# Designing a minibinder against the RNA polymerase omega subunit

Our target was the omega subunit of DNA-directed RNA polymerase from Alphaproteobacteria.

Target sequence: MARVTIENCIKKIKNPFDLVLYASQRAKELNQGEPTDLDKENDKNTVIALREIAQEKIPLNYLKIELVKSFQKNNSLLEELEEEKKK

Starting binder sequence: DMSLEEIEKMVPFMSKKELKIYIESIAIDFVDFLEDYIESGDISEEDKEDIIFLAETALKFLKEFKKKYPPEASKKIEEFEKELKEILEKITQ

Predicted starting complex, target first:
Amino acid sequence: MARVTIENCIKKIKNPFDLVLYASQRAKELNQGEPTDLDKENDKNTVIALREIAQEKIPLNYLKIELVKSFQKNNSLLEELEEEKKK
Amino acid sequence: DMSLEEIEKMVPFMSKKELKIYIESIAIDFVDFLEDYIESGDISEEDKEDIIFLAETALKFLKEFKKKYPPEASKKIEEFEKELKEILEKITQ
Repeated sequence: MARVTIENCIKKIKNPFDLVLYASQRAKELNQGEPTDLDKENDKNTVIALREIAQEKIPLNYLKIELVKSFQKNNSLLEELEEEKKK
Repeated sequence: DMSLEEIEKMVPFMSKKELKIYIESIAIDFVDFLEDYIESGDISEEDKEDIIFLAETALKFLKEFKKKYPPEASKKIEEFEKELKEILEKITQ
């Protein structure tokens, strides 16, 4: 079994920052108990997420939508922090 | 070239303070990703090249960010730079 490399992931997501963001979002889902079709092979959830991306086991449009939702939530948090600093 | 342009598209949606905090969040995930990859086992020469590429790309982006928004160069962003340089030193030795 070939180890998944970032080279394989970059073929799917050319932007390394986007790759880390997508992998992080999927890893959060796995930590929350979402299933994976892959054999975990004692891999950490971040590595499992990379393997899913490289093998196209998870739709990228789905991850993009979830990232937008997460970004909107973080943006609200940033506004709250900024208001606190104005005090 | 490629990641800087993608992140710049996000700038119209965020104030410079929001972008700073977002970068600080990405920094943590980025460093953790690289460290986890290194610690997960033996790494090939190809893996080393990928880690170097990611770390150098992030450093280039941080350098441009600090030029554009000097007051926003927080201690966390300086720490991110330091950690990336330490990763590069470790992997290239």

Every structure here was predicted, and every effect on binding was computed from those models rather than measured.

## Helix 2 and the N-terminal loop

We begin with F33H, in the binder's second helix, which sent computed binding down. Histidine is smaller and more polar than phenylalanine, so a hydrophobic surface may have been lost. But neither this design nor the starting one could be placed reliably on the target, leaving no contacts to test that idea. The starting sequence remained the running best.

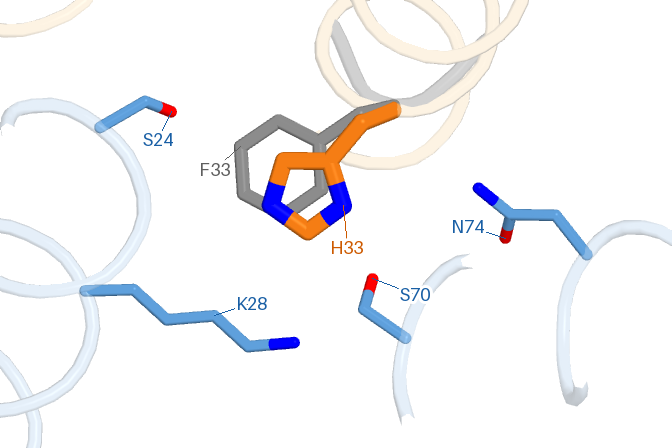
F33H near target S24, K28, S70 and N74, with the old binder laid onto the new pose, the old side chain in gray, the new one in orange and target residues in blue. Here and below, any dashes link polar atoms that lie close in one sampled model; the description keeps to bonds found in a majority of the models.

Next came S3D+E18N, and the modelled interaction stayed about the same. The pair added a negative charge to the binder's N-terminal loop and removed one from helix 2. With the docking still uncertain, we learned little about either position, and neither substitution was kept.

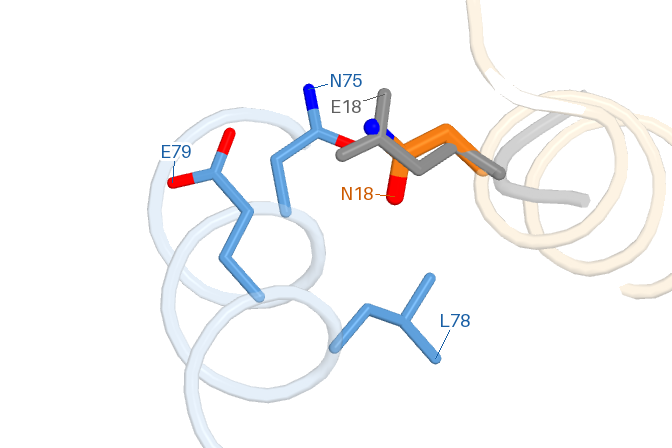
E18N with target N75, L78 and E79.

With F30M, also in helix 2, the modelled interface improved. The binder now had a credible position on the target, with the new methionine resting against target V20. A flexible, unbranched side chain can adapt to a hydrophobic surface where a rigid ring may not fit, which could explain the gain. This design became the running best.

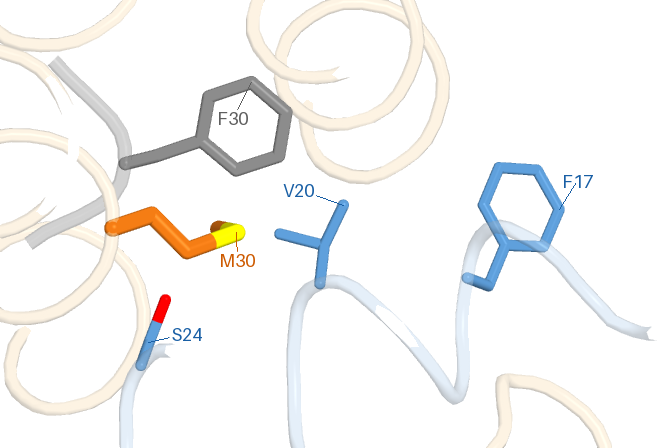
F30M with target F17, V20 and S24.

On that background F33H was tried again, and computed binding fell sharply. This time we could see what had been at stake: the binder's F33 had lain against target A23, S24, T46 and L50, a largely nonpolar patch. With histidine there, the docking became unreliable. Burying a polar ring without suitable hydrogen-bond partners is costly, and that was a likely cause. Phenylalanine stayed.

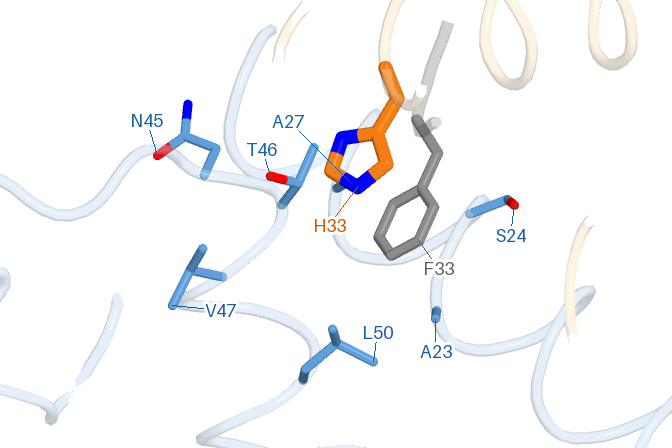
F33H with target A23, S24, T46, V47 and L50, the variant laid onto the earlier design's pose.

## Helix 3 and neighboring positions on helix 2

Moving to the binder's third helix, F61K left computed binding essentially unchanged. Both the phenylalanine and the lysine touched target F17, the lysine presumably through the hydrocarbon part of its chain. The binder shifted, and its L4, I7 and M30 picked up contacts with target Y22, V68 and F17, respectively. Position 61 apparently did not need an aromatic ring, but the substitution offered no advantage and was set aside.

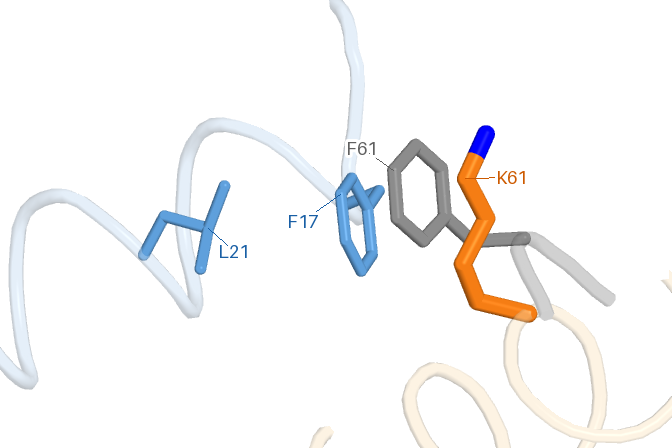
F61K with target F17 and L21.

One helical turn away, T57I made the modelled interaction much weaker. The binder's threonine had nestled against target P16, F17 and V20, whereas the isoleucine design had no dependable placement. You might expect a more hydrophobic residue to suit those neighbors. Isoleucine is also larger, however, and lacks the hydroxyl, so one reading is that the space was already well filled. The running best kept T57.

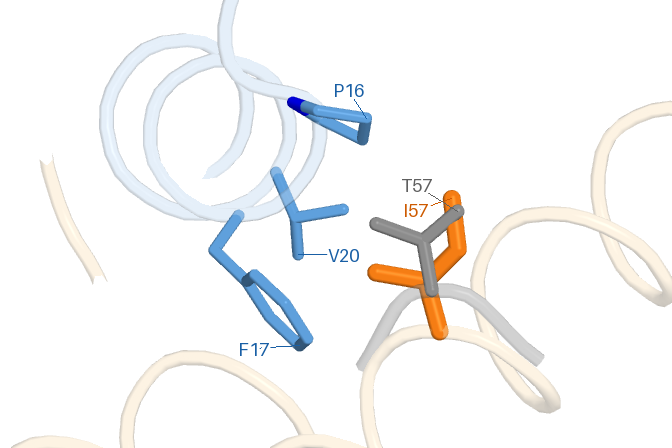
T57I with target P16, F17 and V20.

The modelled interface deteriorated badly with D36A+D50Y. The binder's D36, in helix 2, had touched target T46, and its D50, in helix 3, had touched target I6. After the change, the complex could no longer be predicted with confidence. Two carboxylates had gone at once, one replaced by a methyl group and the other by a bulky ring, so this design could not tell us which mattered. Both were discarded.

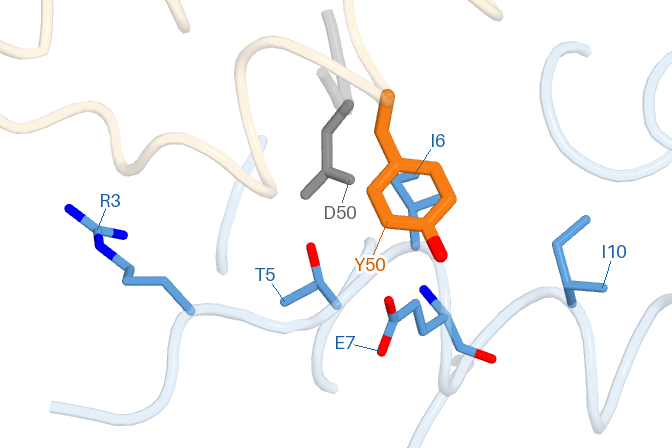
D50Y with target R3, T5, I6, E7 and I10, the variant laid onto the earlier design's pose.

For E18K+F53Y, computed binding went down. The binder's E18 had touched target N75 and sat close to the like charge of target E79, so a lysine might have seemed attractive. Its F53, in helix 3, had covered target I6, I10 and P16, where tyrosine would bring a hydroxyl into nonpolar surroundings. The pair left the docking uncertain, and their separate effects could not be read. Neither was carried forward.

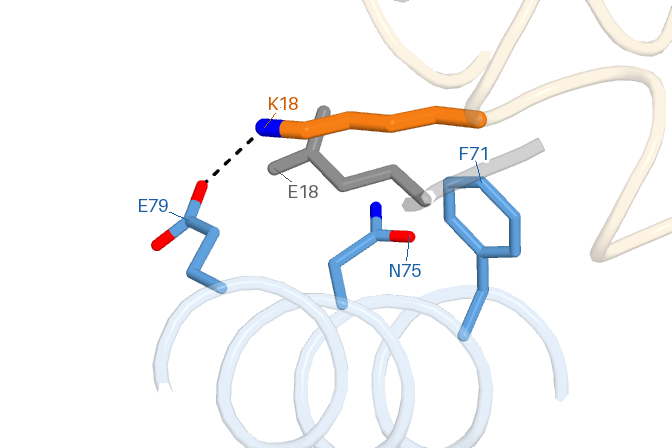
E18K with target F71, N75 and E79.

## Along helix 2 and at the contact with target F17

I21K made the modelled interaction stronger. The binder's isoleucine had leaned on target L78, while the lysine only grazed target N75. Elsewhere, binder M10 reached target L67 and binder M30 reached target F17. This part of the target is rich in glutamate, which might welcome a positive charge, but no salt bridge appeared, so the gain may have been indirect. K21 joined M30 in the running best.

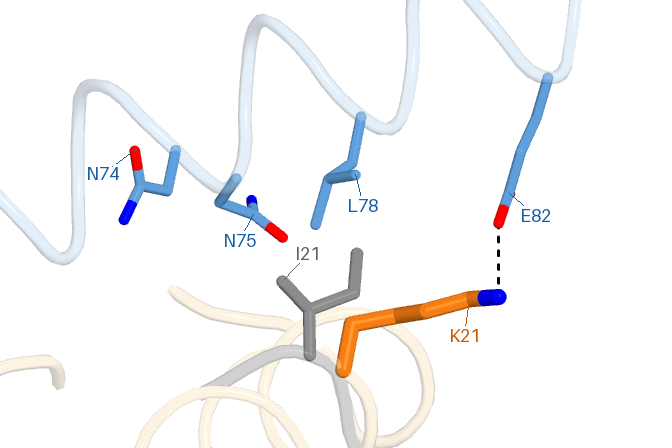
I21K with target N74, N75, L78 and E82.

Back at position 33, F33L raised computed binding. Leucine kept the contacts with target A23, T46 and L50, and exchanged target S24 for V20. The binder also moved: its I26 met target F17, its D29 met target S24, and its D36 met target K44. In return, binder I7 left target F17, and binder M10 left target L67 and V68.

Taken with the histidine results, this suggested that the patch favored a hydrophobic side chain, and that a smaller, aliphatic one let helix 2 seat better. L33 was carried forward.

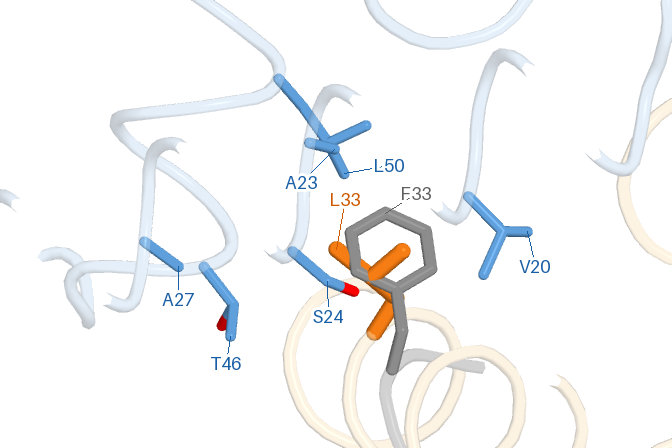
F33L with target V20, A23, S24, T46 and L50.

Right next door, L34A caused a steep drop in computed binding. The binder's L34 had made no lasting contact with the target, yet the alanine design lost its reliable placement. The interface contacts did not explain this. Possibly the leucine supported the binder's own core and held the helices in position. It was retained.

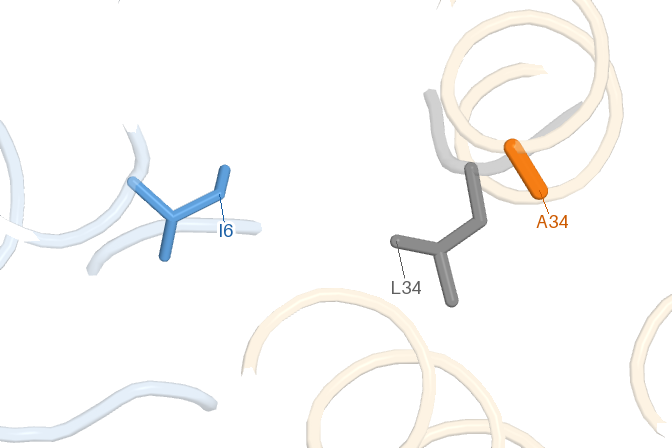
L34A with target I6.

The modelled interface improved with V11S+F61L. Binder position 11, in a loop, had no persistent target contact as either valine or serine, and position 61 touched target F17 as either phenylalanine or leucine. The changes lay elsewhere: binder M2 settled against target N15, P16 and F17, while binder M30 lost target F17 and binder I43 lost target R3.

A more polar loop or a smaller neighbor for target F17 could have helped the binder's N-terminus approach. Neither substitution was tested alone, so the credit belonged to the pair, and both entered the running best.

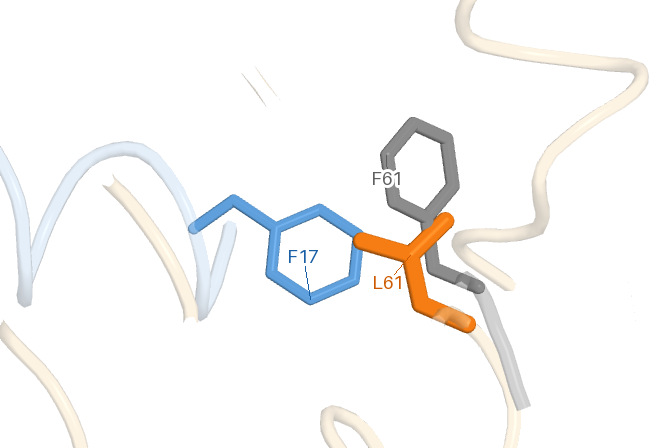
F61L with target F17.

## The margins of helices 2 and 3

S25L, in helix 2, weakened the modelled interaction considerably. The binder's serine had only brushed target L21, and the leucine found no regular partner at all. The binder shifted, and its M2 came away from target P16. Its E46 and D47 also moved away from the like charge of target E7, but any relief was evidently insufficient. The added bulk may have disturbed the docking, although the contacts hardly accounted for so large a loss. Serine stayed.

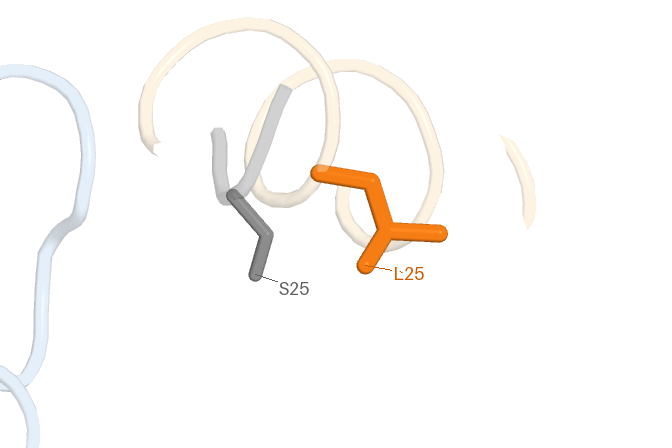
S25L, with the old binder laid onto the new pose and no target residue near enough to draw.

F53Y then returned on its own, and computed binding held about level. In the running best, the binder's F53 touched target P16; tyrosine kept that contact and also reached target I10. The hydroxyl therefore seemed tolerable here. That cast some suspicion on E18K in the earlier pair, though the background had changed too much for a firm conclusion. The tyrosine was not adopted.

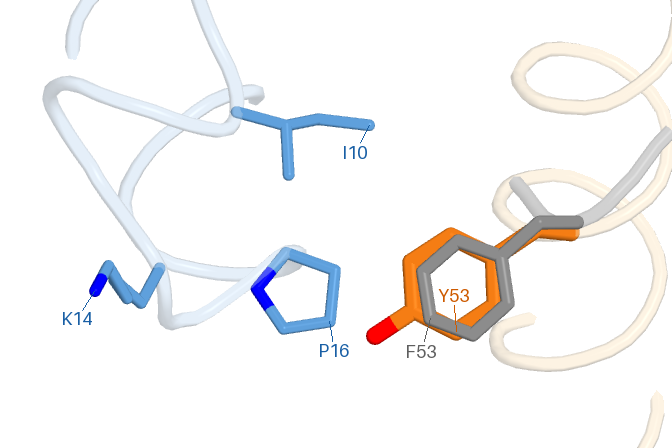
F53Y with target I10, K14 and P16.

With I28F, the modelled interface was much as before. Neither side chain at this helix 2 position engaged the target consistently, although the neighboring binder D29 gained a contact with target V20. A larger hydrophobic group presumably had little to offer where it could not reach the target. The running best was unchanged.

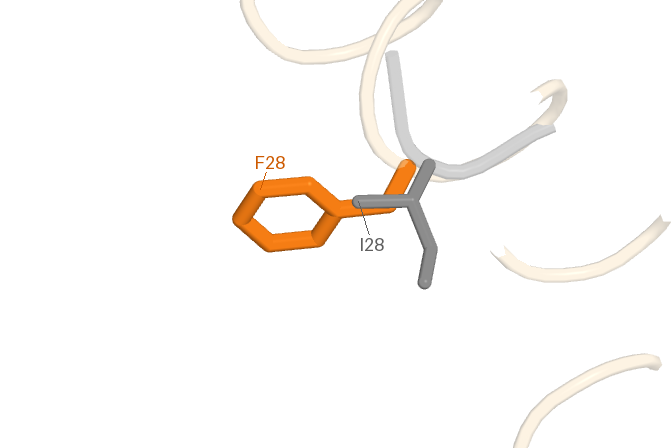
I28F, with no target residue near enough to draw.

## The polar contacts around target K44 and the target's N-terminus

S44T, in the loop between the binder's helices 2 and 3, lowered computed binding. Serine had sat against target A2 and hydrogen-bonded to the backbone of target R3, including a bond from its own backbone. Threonine maintained none of this. Binder Y37 gained contact and a backbone hydrogen bond with target V4, and binder S40 reached target V47. However, Y37 lost target R3, and binder L33 lost target A23 and T46.

Threonine adds only a methyl group, but that branch may have hindered the close approach that backbone pairing requires. S44 was kept.

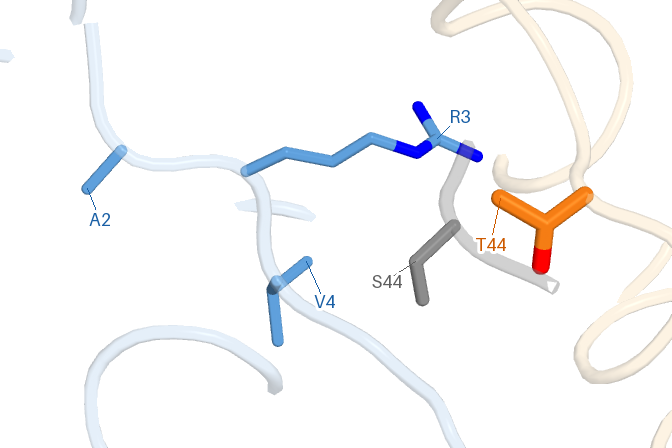
S44T with target A2, R3 and V4.

When D36A was made alone, the modelled interface deteriorated markedly. The binder's aspartate had formed a salt bridge with target K44 and a hydrogen bond with target T46. Alanine still touched K44 but could make neither bond. The binder shifted, its L33 losing target A23 and its Y37 losing target R3 and T5, while its L54 gained target I6.

The carboxylate appeared to anchor this end of helix 2. Its removal might also have been enough to explain the earlier loss with D36A+D50Y. The aspartate remained.

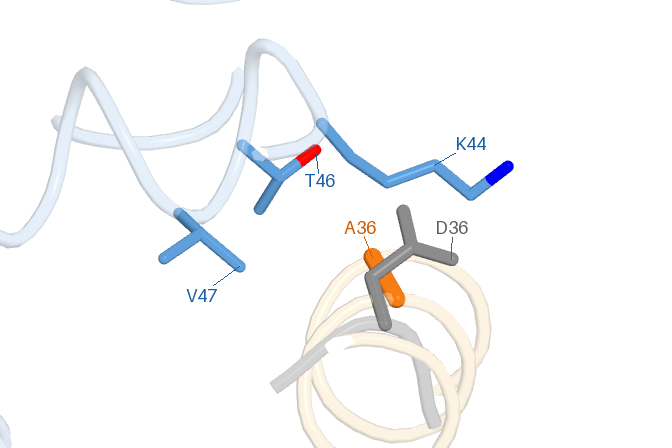
D36A with target K44, T46 and V47.

D50G made the modelled interaction weaker. The binder's D50 had contacted target E7 and I10 and hydrogen-bonded to the backbone of E7, despite lying near that residue's negative charge. Glycine made only a glancing contact with target I6. Binder T57 gained target P16 and binder D47 drew away from target E7, but binder I51 lost target I6.

The hydrogen bond and side-chain contact were probably worth more than the repulsion cost, and glycine may also have loosened helix 3. The substitution was dropped.

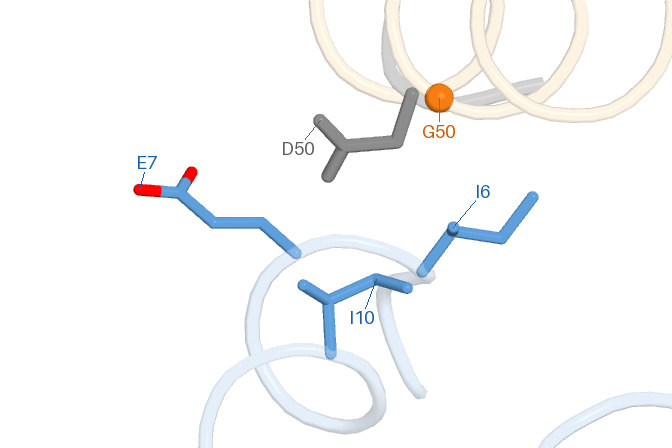
D50G with target I6, E7 and I10.

## The whole interface

The best design overall carried V11S+I21K+F30M+F33L+F61L. Its computed binding was far above that of the start, and its interface was predicted with confidence.

Final binder sequence: DMSLEEIEKMSPFMSKKELKKYIESIAIDMVDLLEDYIESGDISEEDKEDIIFLAETALKLLKEFKKKYPPEASKKIEEFEKELKEILEKITQ

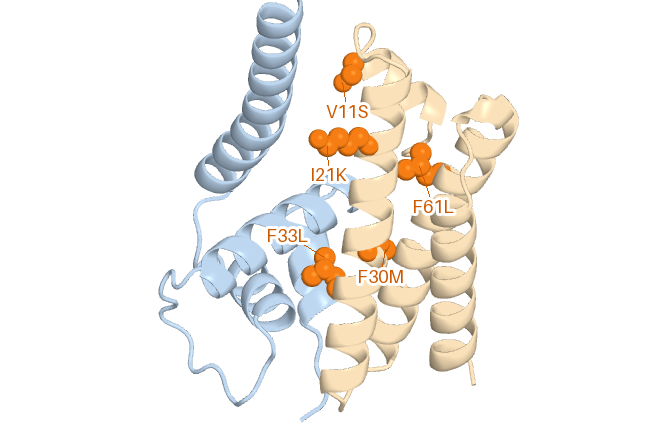
The final complex, with the target in pale blue, the binder in pale orange and the side chains that differ from the start as orange spheres.

So what did this target want from a binder? At the center, the predictions favored nonaromatic hydrophobic side chains on helix 2: methionine at binder position 30 against target V20, and leucine at 33 against target V20, A23, T46 and L50. Around target P16 and F17 lay binder M2, I7, I26, F53, L54, T57 and L61. Threonine was preferred to isoleucine at 57, while 53 accepted either phenylalanine or tyrosine, and 61 needed no ring.

For the polar contacts, the predictions favored aspartate at binder position 36 for target K44 and T46, serine at 44 for the backbone of target R3, and aspartate at 50 for the backbone of target E7. Binder Y37 and D47 also bonded to the target's N-terminal backbone, though neither was varied. At the periphery, lysine did better than isoleucine at binder position 21.

The predictions argued against histidine at binder position 33, against extra bulk at 25, 44 and 57, and against trimming L34, even though it made no regular target contact. They also argued against stripping away the binder's D36 or D50, whose hydrogen bonds appeared valuable even when, as with D50, a like charge lay nearby.